# Tuning an antibody Fv against a HicB family antitoxin

The target is a HicB family antitoxin from a type II toxin-antitoxin system of Roseococcus, possibly a single domain of it. The site brings together a helix, the loop after it and both ends of the chain.

Target sequence: MTETLSYPAELTVRAEGVTIAFPDFPEVTAWGVDEGEALSKGAEVLRSALWDALNDGMILPVPSEPGERPVVSVVI

Starting Fv: VH: EVQLLESGGGLVQPGGSLRLSCAASGISDVFGGGMYWVRQAPGKGLEWIGSIYSRRRSNTYYADSAKGRFTISRDNSKNTLYLQMNSLRAEDTAVYYCARPDRRNIFAFGLWGQGTLVTVSS VL: DIQMTQSPSSLSASVGDRVTITCQASESVYSFAFAWYQQKPGKAPKLLIYRASSLESGVPSRFSGSGSGTDFTLTISSLQPEDFATYYCQQKDFWRGMRITFGGGTKVEIK

Predicted complex (target, then binder):
Amino acid sequence: MTETLSYPAELTVRAEGVTIAFPDFPEVTAWGVDEGEALSKGAEVLRSALWDALNDGMILPVPSEPGERPVVSVVI
Amino acid sequence: EVQLLESGGGLVQPGGSLRLSCAASGISDVFGGGMYWVRQAPGKGLEWIGSIYSRRRSNTYYADSAKGRFTISRDNSKNTLYLQMNSLRAEDTAVYYCARPDRRNIFAFGLWGQGTLVTVSS
Amino acid sequence: DIQMTQSPSSLSASVGDRVTITCQASESVYSFAFAWYQQKPGKAPKLLIYRASSLESGVPSRFSGSGSGTDFTLTISSLQPEDFATYYCQQKDFWRGMRITFGGGTKVEIK
């Protein structure tokens, strides 16, 4: 919660795997062979993007309402 | 080792202007975590004044008490942070510190200068 | 704007006492962006605790931090003569102008 930054994710199932994207970070995407790997890789890429934004003094977007989308939490 | 040294403080009349400098030495990553101005009026607490993240458009942020009167800038070739203070008031009398993160912890100030005193008085 | 309220504003204590200082934020803040500082007269502040509970290098283990959300605590388990100082909490936000707020300070005096 207050020890992590959390954002909703969208998973898209394809014939050859799963893509993950973040509505609040359009340029953050990843791919995995299944949902577990997509979530894991997505969290890693999200963490890197958040770290870069914070180091550059960029205001972070307020997380979108998750609805039924999974929430990805990362440690900074 | 990284060191911060403020200069430019002194006595100025109300309505006057003053430019403070903060020279950073020993720092290799001038963009990581930003550079910060914090002041402390005599007998009072710490007040954040503003910040600069100097990589791109030099994103700058100001406390409400500073907006419109103070400007933060940075000369990356000299590793020097500036605070231009205009329209000074008696309540701007304070010790002015520059500060920054000293390692990978960008949320807290491990490095502080010694401070420079600004006195705004008739 | 997030307000940071420290309690107490001052206290008197004896060497060896357990001292507890609290900081309350007007809204939830991130623990990883919460810090405690010590300041002695005529000196710049010194970082004690970052990430709410992590001890800065060179800081004695008698200092500890805890808390999350709106309520944070700095504890000195056995007060030493060199610990008589003023203590400040600090938070940083990331979504409303990168603002930084310090608490009003807690002065720890010799009894």
């Amino acid at each position: 919660m207050t020890e992590t930054l959390s954002y909703p994710a969208e998973l898209t199932v394809r014939a050859e795997g799963v893509t993950i994207a973040f509505p609040d970070f359009p340029e953050v995407t990843a791919w995995g062979v299944d949902e577990g790997e997509a979530l894991s890789k997505g969290a890693e890429v999200l963490r890197s993007a958040l770290w870069d934004a914070l180091n550059d003094g960029m205001i972070l977007p307020v997380p979108s309402e998750p609805g039924e989308r999974p929430v990805v939490s990362v440690v900074i | 080792e990284v060191q911060l040294l403020e200069s430019g403080g002194g006595l100025v009349q109300p309505g006057g202007s003053l430019r403070l400098s903060c020279a950073a030495s020993g720092i290799s990553d001038v963009f990581g975590g930003g550079m910060y101005w914090v002041r402390q009026a005599p007998g009072k607490g710490l007040e954040w004044i503003g910040s600069i993240y100097s990589r791109r458009r030099s994103n700058t942020y100001y406390a409400d008490s500073a907006k419109g009167r103070f400007t933060i800038s940075r000369d990356n070739s000299k590793n020097t942070l500036y605070l231009q203070m205009n329209s000074l008031r008696a309540e701007d009398t304070a010790v002015y510190y520059c500060a920054r993160p000293d390692r990978r912890n960008i949320f807290a100030f491990g490095l502080w200068g010694q401070g420079t005193l600004v006195t705004v008085s008739s | 704007d997030i307000q940071m309220t420290q309690s107490p504003s001052s206290l008197s204590a004896s060497v060896g006492d357990r001292v507890t200082i609290t900081c309350q934020a007007s809204e939830s803040v991130y623990s990883f962006a919460f810090a405690w500082y010590q300041q002695k007269p005529g000196k710049a502040p010194k970082l004690l605790i970052y990430r709410a509970s992590s001890l800065e290098s060179g800081v004695p283990s008698r200092f500890s931090g805890s808390g999350s959300g709106t309520d944070f605590t700095l504890t000195i388990s056995s007060l030493q003569p060199e610990d008589f100082a003023t203590y400040y909490c600090q938070q940083k936000d990331f979504w409303r102008g990168m603002r930084i707020t310090f608490g009003g300070g807690t002065k720890v005096e010799i009894k």

All structures here are predicted, and every binding outcome is computed from them rather than measured. Numbering runs sequentially along each chain. Each candidate is built on the template, the best design so far.

Candidate 1. Light-chain S28D+W95Y greatly increases predicted affinity. Trp95, in CDR-L3, only grazes the target, whereas Tyr95 rests against its Leu60, Pro61 and Val62. Light-chain position 28 has no stable contact before or after, so a better fit on this nonpolar loop is the likelier cause, though the mutations arrive together. Both enter the template.

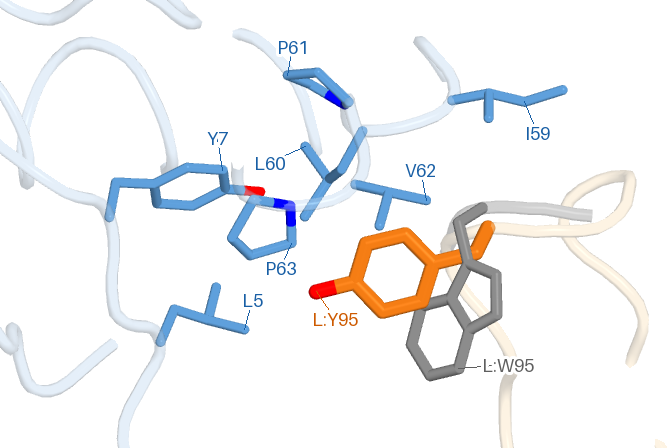
Light-chain W95Y, old side chain gray and new orange, with target Leu5, Tyr7 and Ile59 to Pro63 in blue. Each close-up shows one of several predicted models, with close polar atoms joined by dashes; the text counts only contacts that most of the models share.

Candidate 2. When introduced into the template, light-chain Y95K impairs predicted binding. Lysine gives up the contacts with target Leu60, Pro61 and Val62, presumably because a flexible, charged side chain suits that greasy surface poorly. Tyr95 stays.

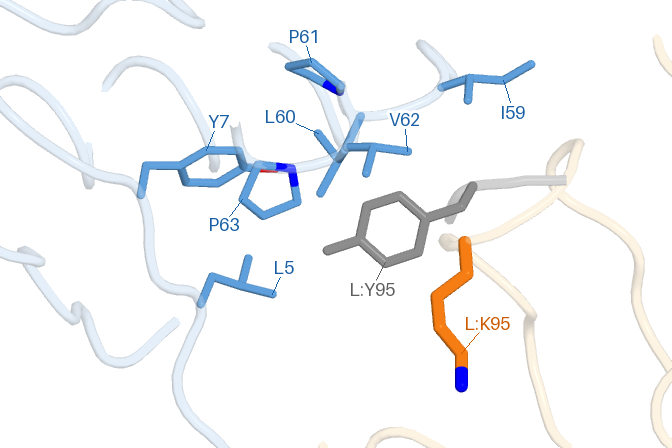
Light-chain Y95K beside target Leu60, Pro61 and Val62.

Candidate 3. With heavy-chain G32S+R104D, modelled affinity rises above the template's. In CDR-H1, Ser32 hydrogen-bonds to target Asn55, which glycine only brushed, while in CDR-H3, Asp104 drops arginine's faint contact with target Trp51. Heavy-chain Ser54 gains a hydrogen bond to target Asp56, and heavy-chain Gly33 loses one to Asn55. The new polar contacts may explain the gain, but neither mutation is tested alone. Both are kept.

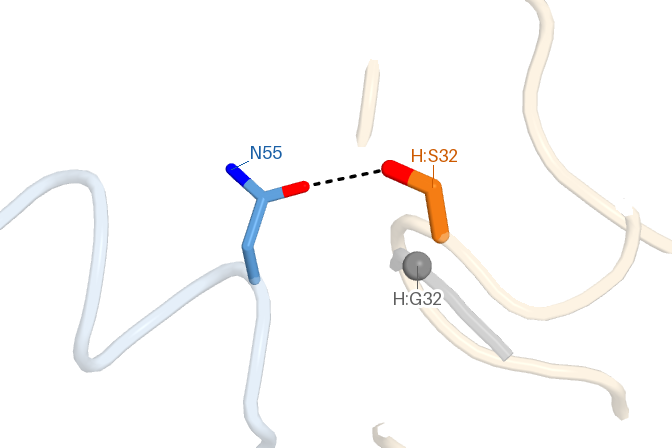
Heavy-chain G32S beside target Asn55.

Candidate 4. Carrying heavy-chain R56Y + light-chain Y95V, the Fv is predicted to bind less well than the template. CDR-H2 loses both the Arg56 salt bridge and the Ser54 hydrogen bond to target Asp56. Val95 reaches only target Val62, where tyrosine spans Leu60 to Pro63. Either mutation could be responsible, and neither is kept.

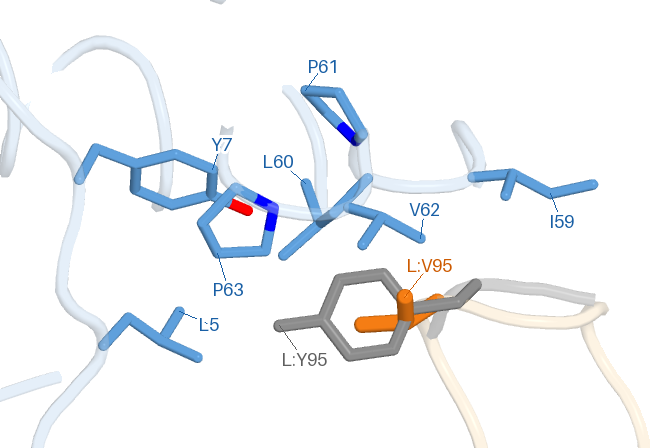
Light-chain Y95V beside target Ile59 to Pro63.

Candidate 5. Relative to the template, light-chain Y95L is expected to bind worse. Of tyrosine's partners on the target loop, leucine retains only Leu60, and contacts gained elsewhere apparently do not compensate. Hydrophobicity alone seems insufficient here, and the template stands.

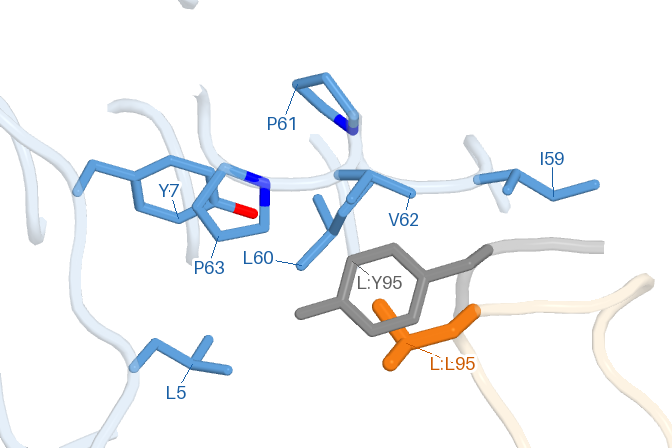
Light-chain Y95L with target Leu60 and its neighbors.

Candidate 6. Versus the template, heavy-chain S54I + light-chain R51L is predicted to be the weaker binder. Ile54 cannot make serine's hydrogen bond to target Asp56, and Leu51, in CDR-L2, loses arginine's bond to the backbone of target Ile76. These losses appear to outweigh new salt bridges from heavy-chain Arg55 to target Asp52 and Asp56. The pair is dropped.

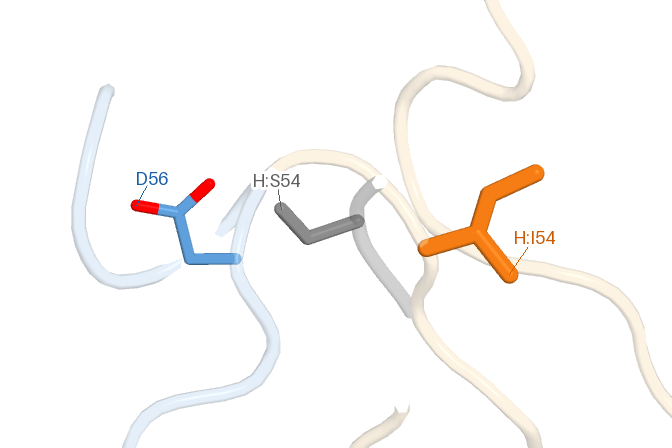
Heavy-chain S54I beside target Asp56.

Candidate 7. The light-chain reversion Y95W decreases computed affinity. Tryptophan contacts target Leu5, Leu60 and Pro61 but leaves Val62 and Pro63, and heavy-chain Ser54 lets go of target Asp56. The bulkier ring seems to fit less well, which supports a role for tyrosine in the first candidate's gain. Tyr95 is retained.

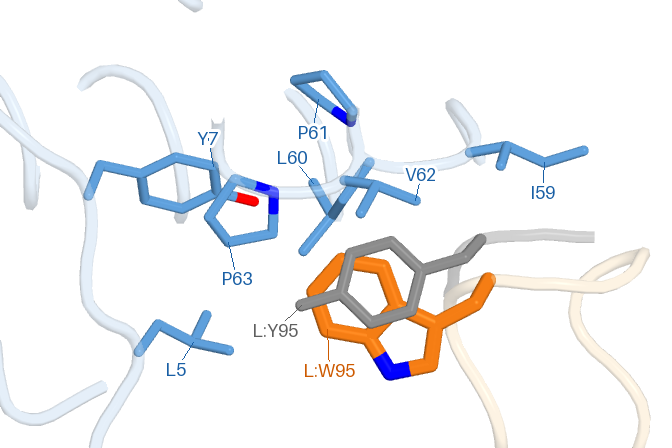
Light-chain Y95W with target Leu5 and Ile59 to Pro63.

Candidate 8. Introducing heavy-chain N59P + light-chain F94S severely impairs predicted binding. The Fv cannot be placed reliably, so only the old contacts offer clues. Asn59, in CDR-H2, hydrogen-bonds to the backbone of target Asp56, while Phe94, in CDR-L3, covers target Leu54 and Leu60 and pairs backbones with Leu60. Proline may distort its loop, and serine may leave the leucines uncovered. Both are discarded.

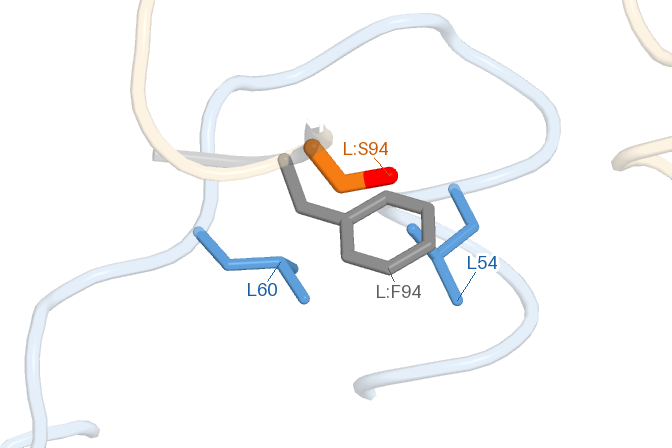
Light-chain F94S beside target Leu54 and Leu60.

Candidate 9. With heavy-chain S54P + light-chain Y95D, predicted affinity sinks far below the template's, and again no trustworthy complex emerges. Proline lacks the hydroxyl that bonds to target Asp56, and aspartate puts a charge where tyrosine meets the target's nonpolar loop. Either could hurt, and the template is unchanged.

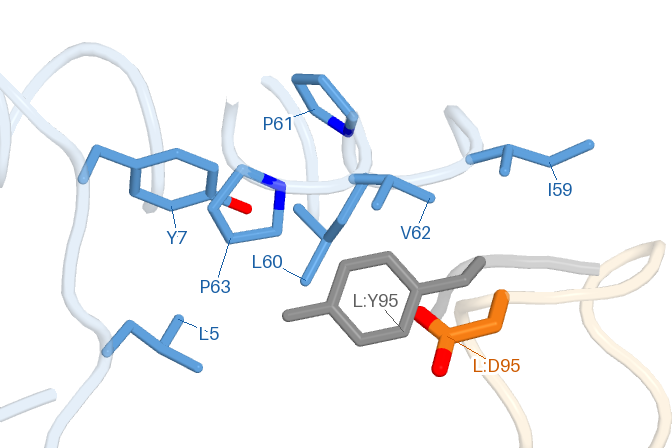
Light-chain Y95D beside target Ile59 to Pro63.

Candidate 10. Carrying heavy-chain R57L + light-chain F94Y, the Fv is greatly impaired in modelled binding. The local contacts do not explain this: Leu57, in CDR-H2, settles on target Met58, which arginine only skimmed, and Tyr94 keeps phenylalanine's contacts. A shifted fit may be involved, since light-chain Tyr30 and Ser31 release target Thr2 and heavy-chain Ser54 loses its hydrogen bond. Neither mutation is kept.

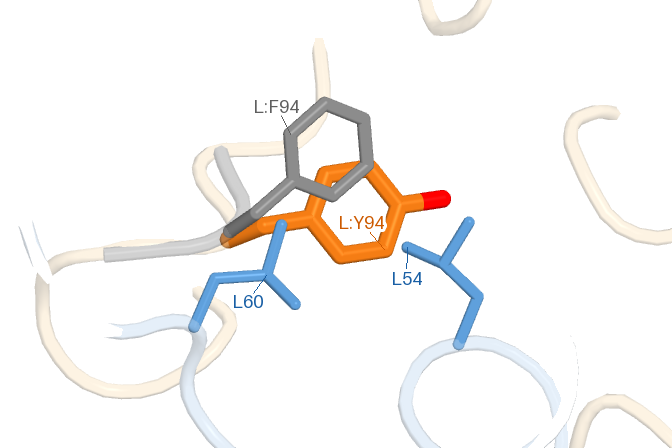
Light-chain F94Y beside target Leu54 and Leu60.

Candidate 11. Relative to the template, light-chain Y95I is predicted to bind about the same. Isoleucine contacts only target Val62, so broad coverage of the loop is evidently not essential. Its branched shape may suit the spot, but the contacts do not explain why it fares better than leucine. The template keeps Tyr95.

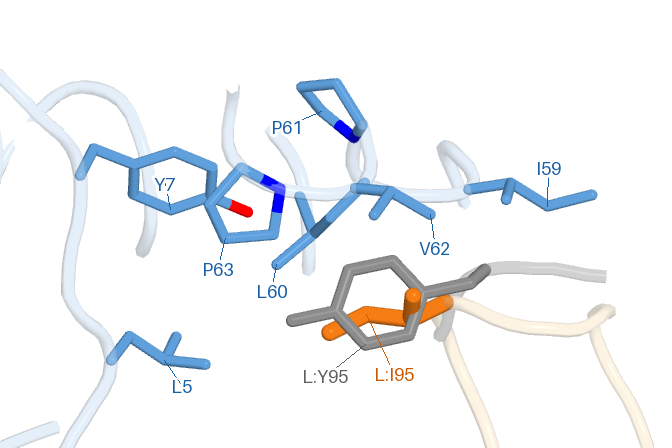
Light-chain Y95I with target Val62 and its neighbors.

Candidate 12. Versus the template, light-chain Y30N+G97W is expected to be much the weaker binder. In CDR-L1, Asn30 loses the ring's contacts with target Thr2 and Leu5, and neighboring Ser31 loses its backbone bond to Thr2. In CDR-L3, Trp97 hardly reaches target Ile59, just like glycine. Suspicion therefore falls on the missing ring, although replacing glycine could also strain CDR-L3. Both are dropped.

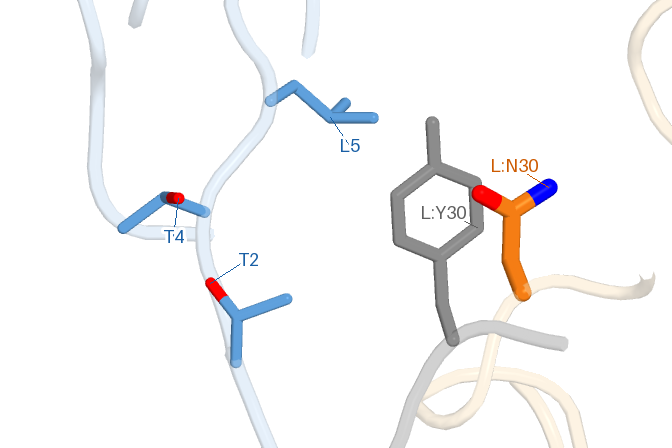
Light-chain Y30N beside target Thr2, Thr4 and Leu5.

Candidate 13. Heavy-chain R56V+N59H leaves predicted affinity essentially unaltered. Val56 trades a salt bridge for simple packing against target Asp56, and His59 trades a bond to that residue's backbone for contact with target Met58. Heavy-chain Ser54 also disengages, but heavy-chain Arg55 takes up a salt bridge to Asp56, which may compensate. The template stands.

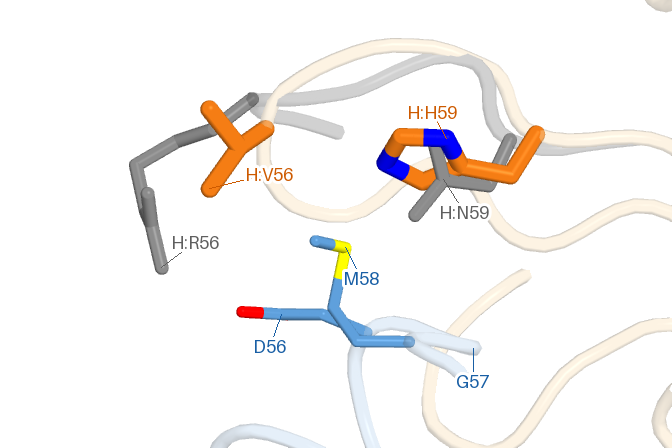
Heavy-chain R56V+N59H beside target Asp56, Gly57 and Met58.

Candidate 14. When introduced into the template, light-chain F32Y improves predicted binding. This CDR-L1 ring stays on target Glu3 and exchanges target Leu5 for Val75. Light-chain Tyr30 gains contact with target Glu3 and Thr4, including a hydrogen bond to the Glu3 backbone. The added hydroxyl seems to reseat the loop favorably, even though heavy-chain Ser54 loses its hold on target Asp56. The mutation joins the template.

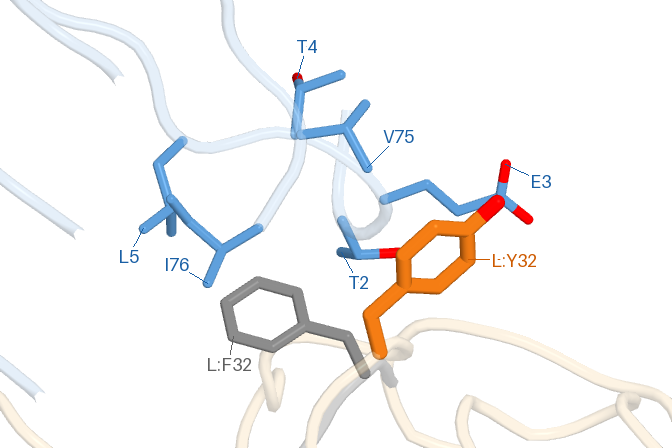
Light-chain F32Y with target Thr2 to Leu5, Val75 and Ile76.

Candidate 15. With heavy-chain I106L + light-chain Y30P, computed affinity falls far below the template's. Leu106, in CDR-H3, preserves the contacts with target Trp51 and Leu54. Pro30, however, loses all of tyrosine's packing and hydrogen bonds across target Thr2 to Leu5 and Ile76, making it the likelier culprit. Neither is carried forward.

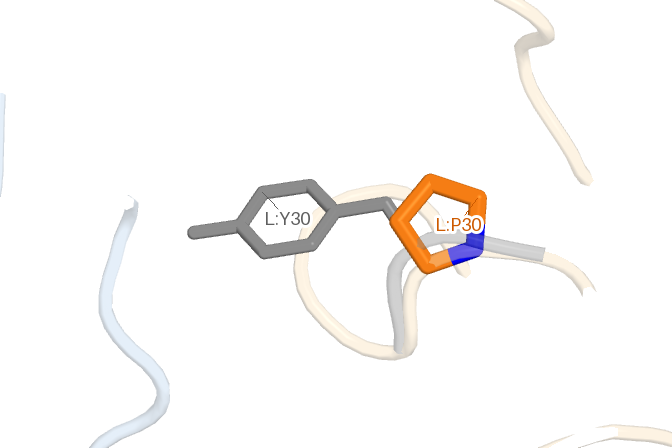
Light-chain Y30P, with the old binder laid onto the new pose and no target residue drawn.

Candidate 16. Carrying heavy-chain F107N + light-chain R51Y, the Fv is predicted to bind far worse, and its position on the target becomes uncertain. In the template, Phe107 of CDR-H3 lies against target Leu54 and Ile76, and light-chain Arg51 bonds to the Ile76 backbone. A small polar amide probably cannot replace that ring, and tyrosine may not reproduce arginine's bond. Both are discarded.

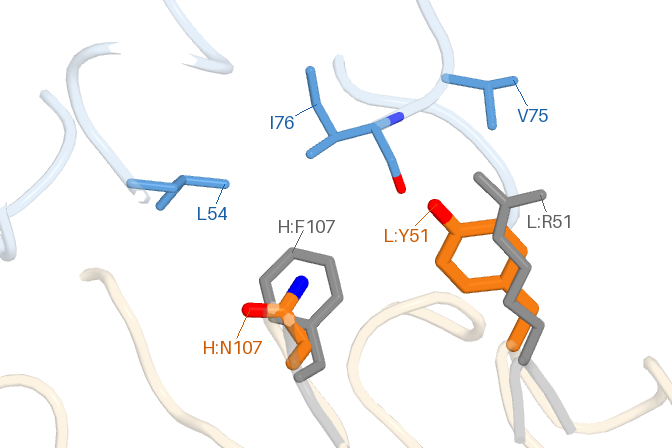
Heavy-chain F107N + light-chain R51Y beside target Leu54, Val75 and Ile76.

The best design is candidate 14, predicted to bind far better than the starting Fv, with a confidently modelled interface. It carries heavy-chain G32S+R104D and light-chain S28D+F32Y+W95Y.

Final Fv: VH: EVQLLESGGGLVQPGGSLRLSCAASGISDVFSGGMYWVRQAPGKGLEWIGSIYSRRRSNTYYADSAKGRFTISRDNSKNTLYLQMNSLRAEDTAVYYCARPDRDNIFAFGLWGQGTLVTVSS VL: DIQMTQSPSSLSASVGDRVTITCQASEDVYSYAFAWYQQKPGKAPKLLIYRASSLESGVPSRFSGSGSGTDFTLTISSLQPEDFATYYCQQKDFYRGMRITFGGGTKVEIK

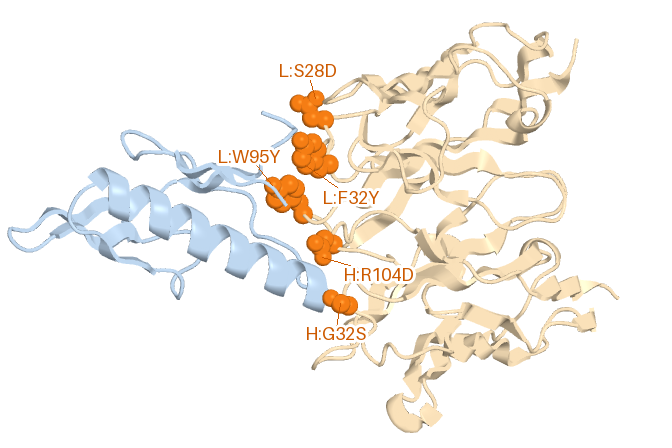
The whole final complex, target pale blue and binder pale orange, with side chains that differ from the start as orange spheres.

The predictions favor a nonpolar center, with heavy-chain Ile106 and Phe107 and light-chain Phe94 and Met98 gathered around target Leu54. On the target's Leu60 to Pro63 loop, they favor tyrosine at light-chain position 95, with isoleucine about equal and tryptophan, leucine and lysine worse. At the target's chain ends, they favor light-chain Tyr30 and Tyr32, supported by hydrogen bonds from light-chain Ser31 and Arg51.

Around target Asn55 to Gly57, heavy-chain Tyr53 and Tyr61 supply packing, Arg55 a positive charge and Asn59 hydrogen bonds. This polar edge appears more adaptable, since the salt bridge can pass between arginines and the heavy-chain Ser54 bond is dispensable.

The predictions argue against charge at light-chain position 95. On the less certain evidence of paired mutations, they also discourage putting proline in the contact loops or replacing light-chain Tyr30, Arg51 or Phe94, or heavy-chain Phe107.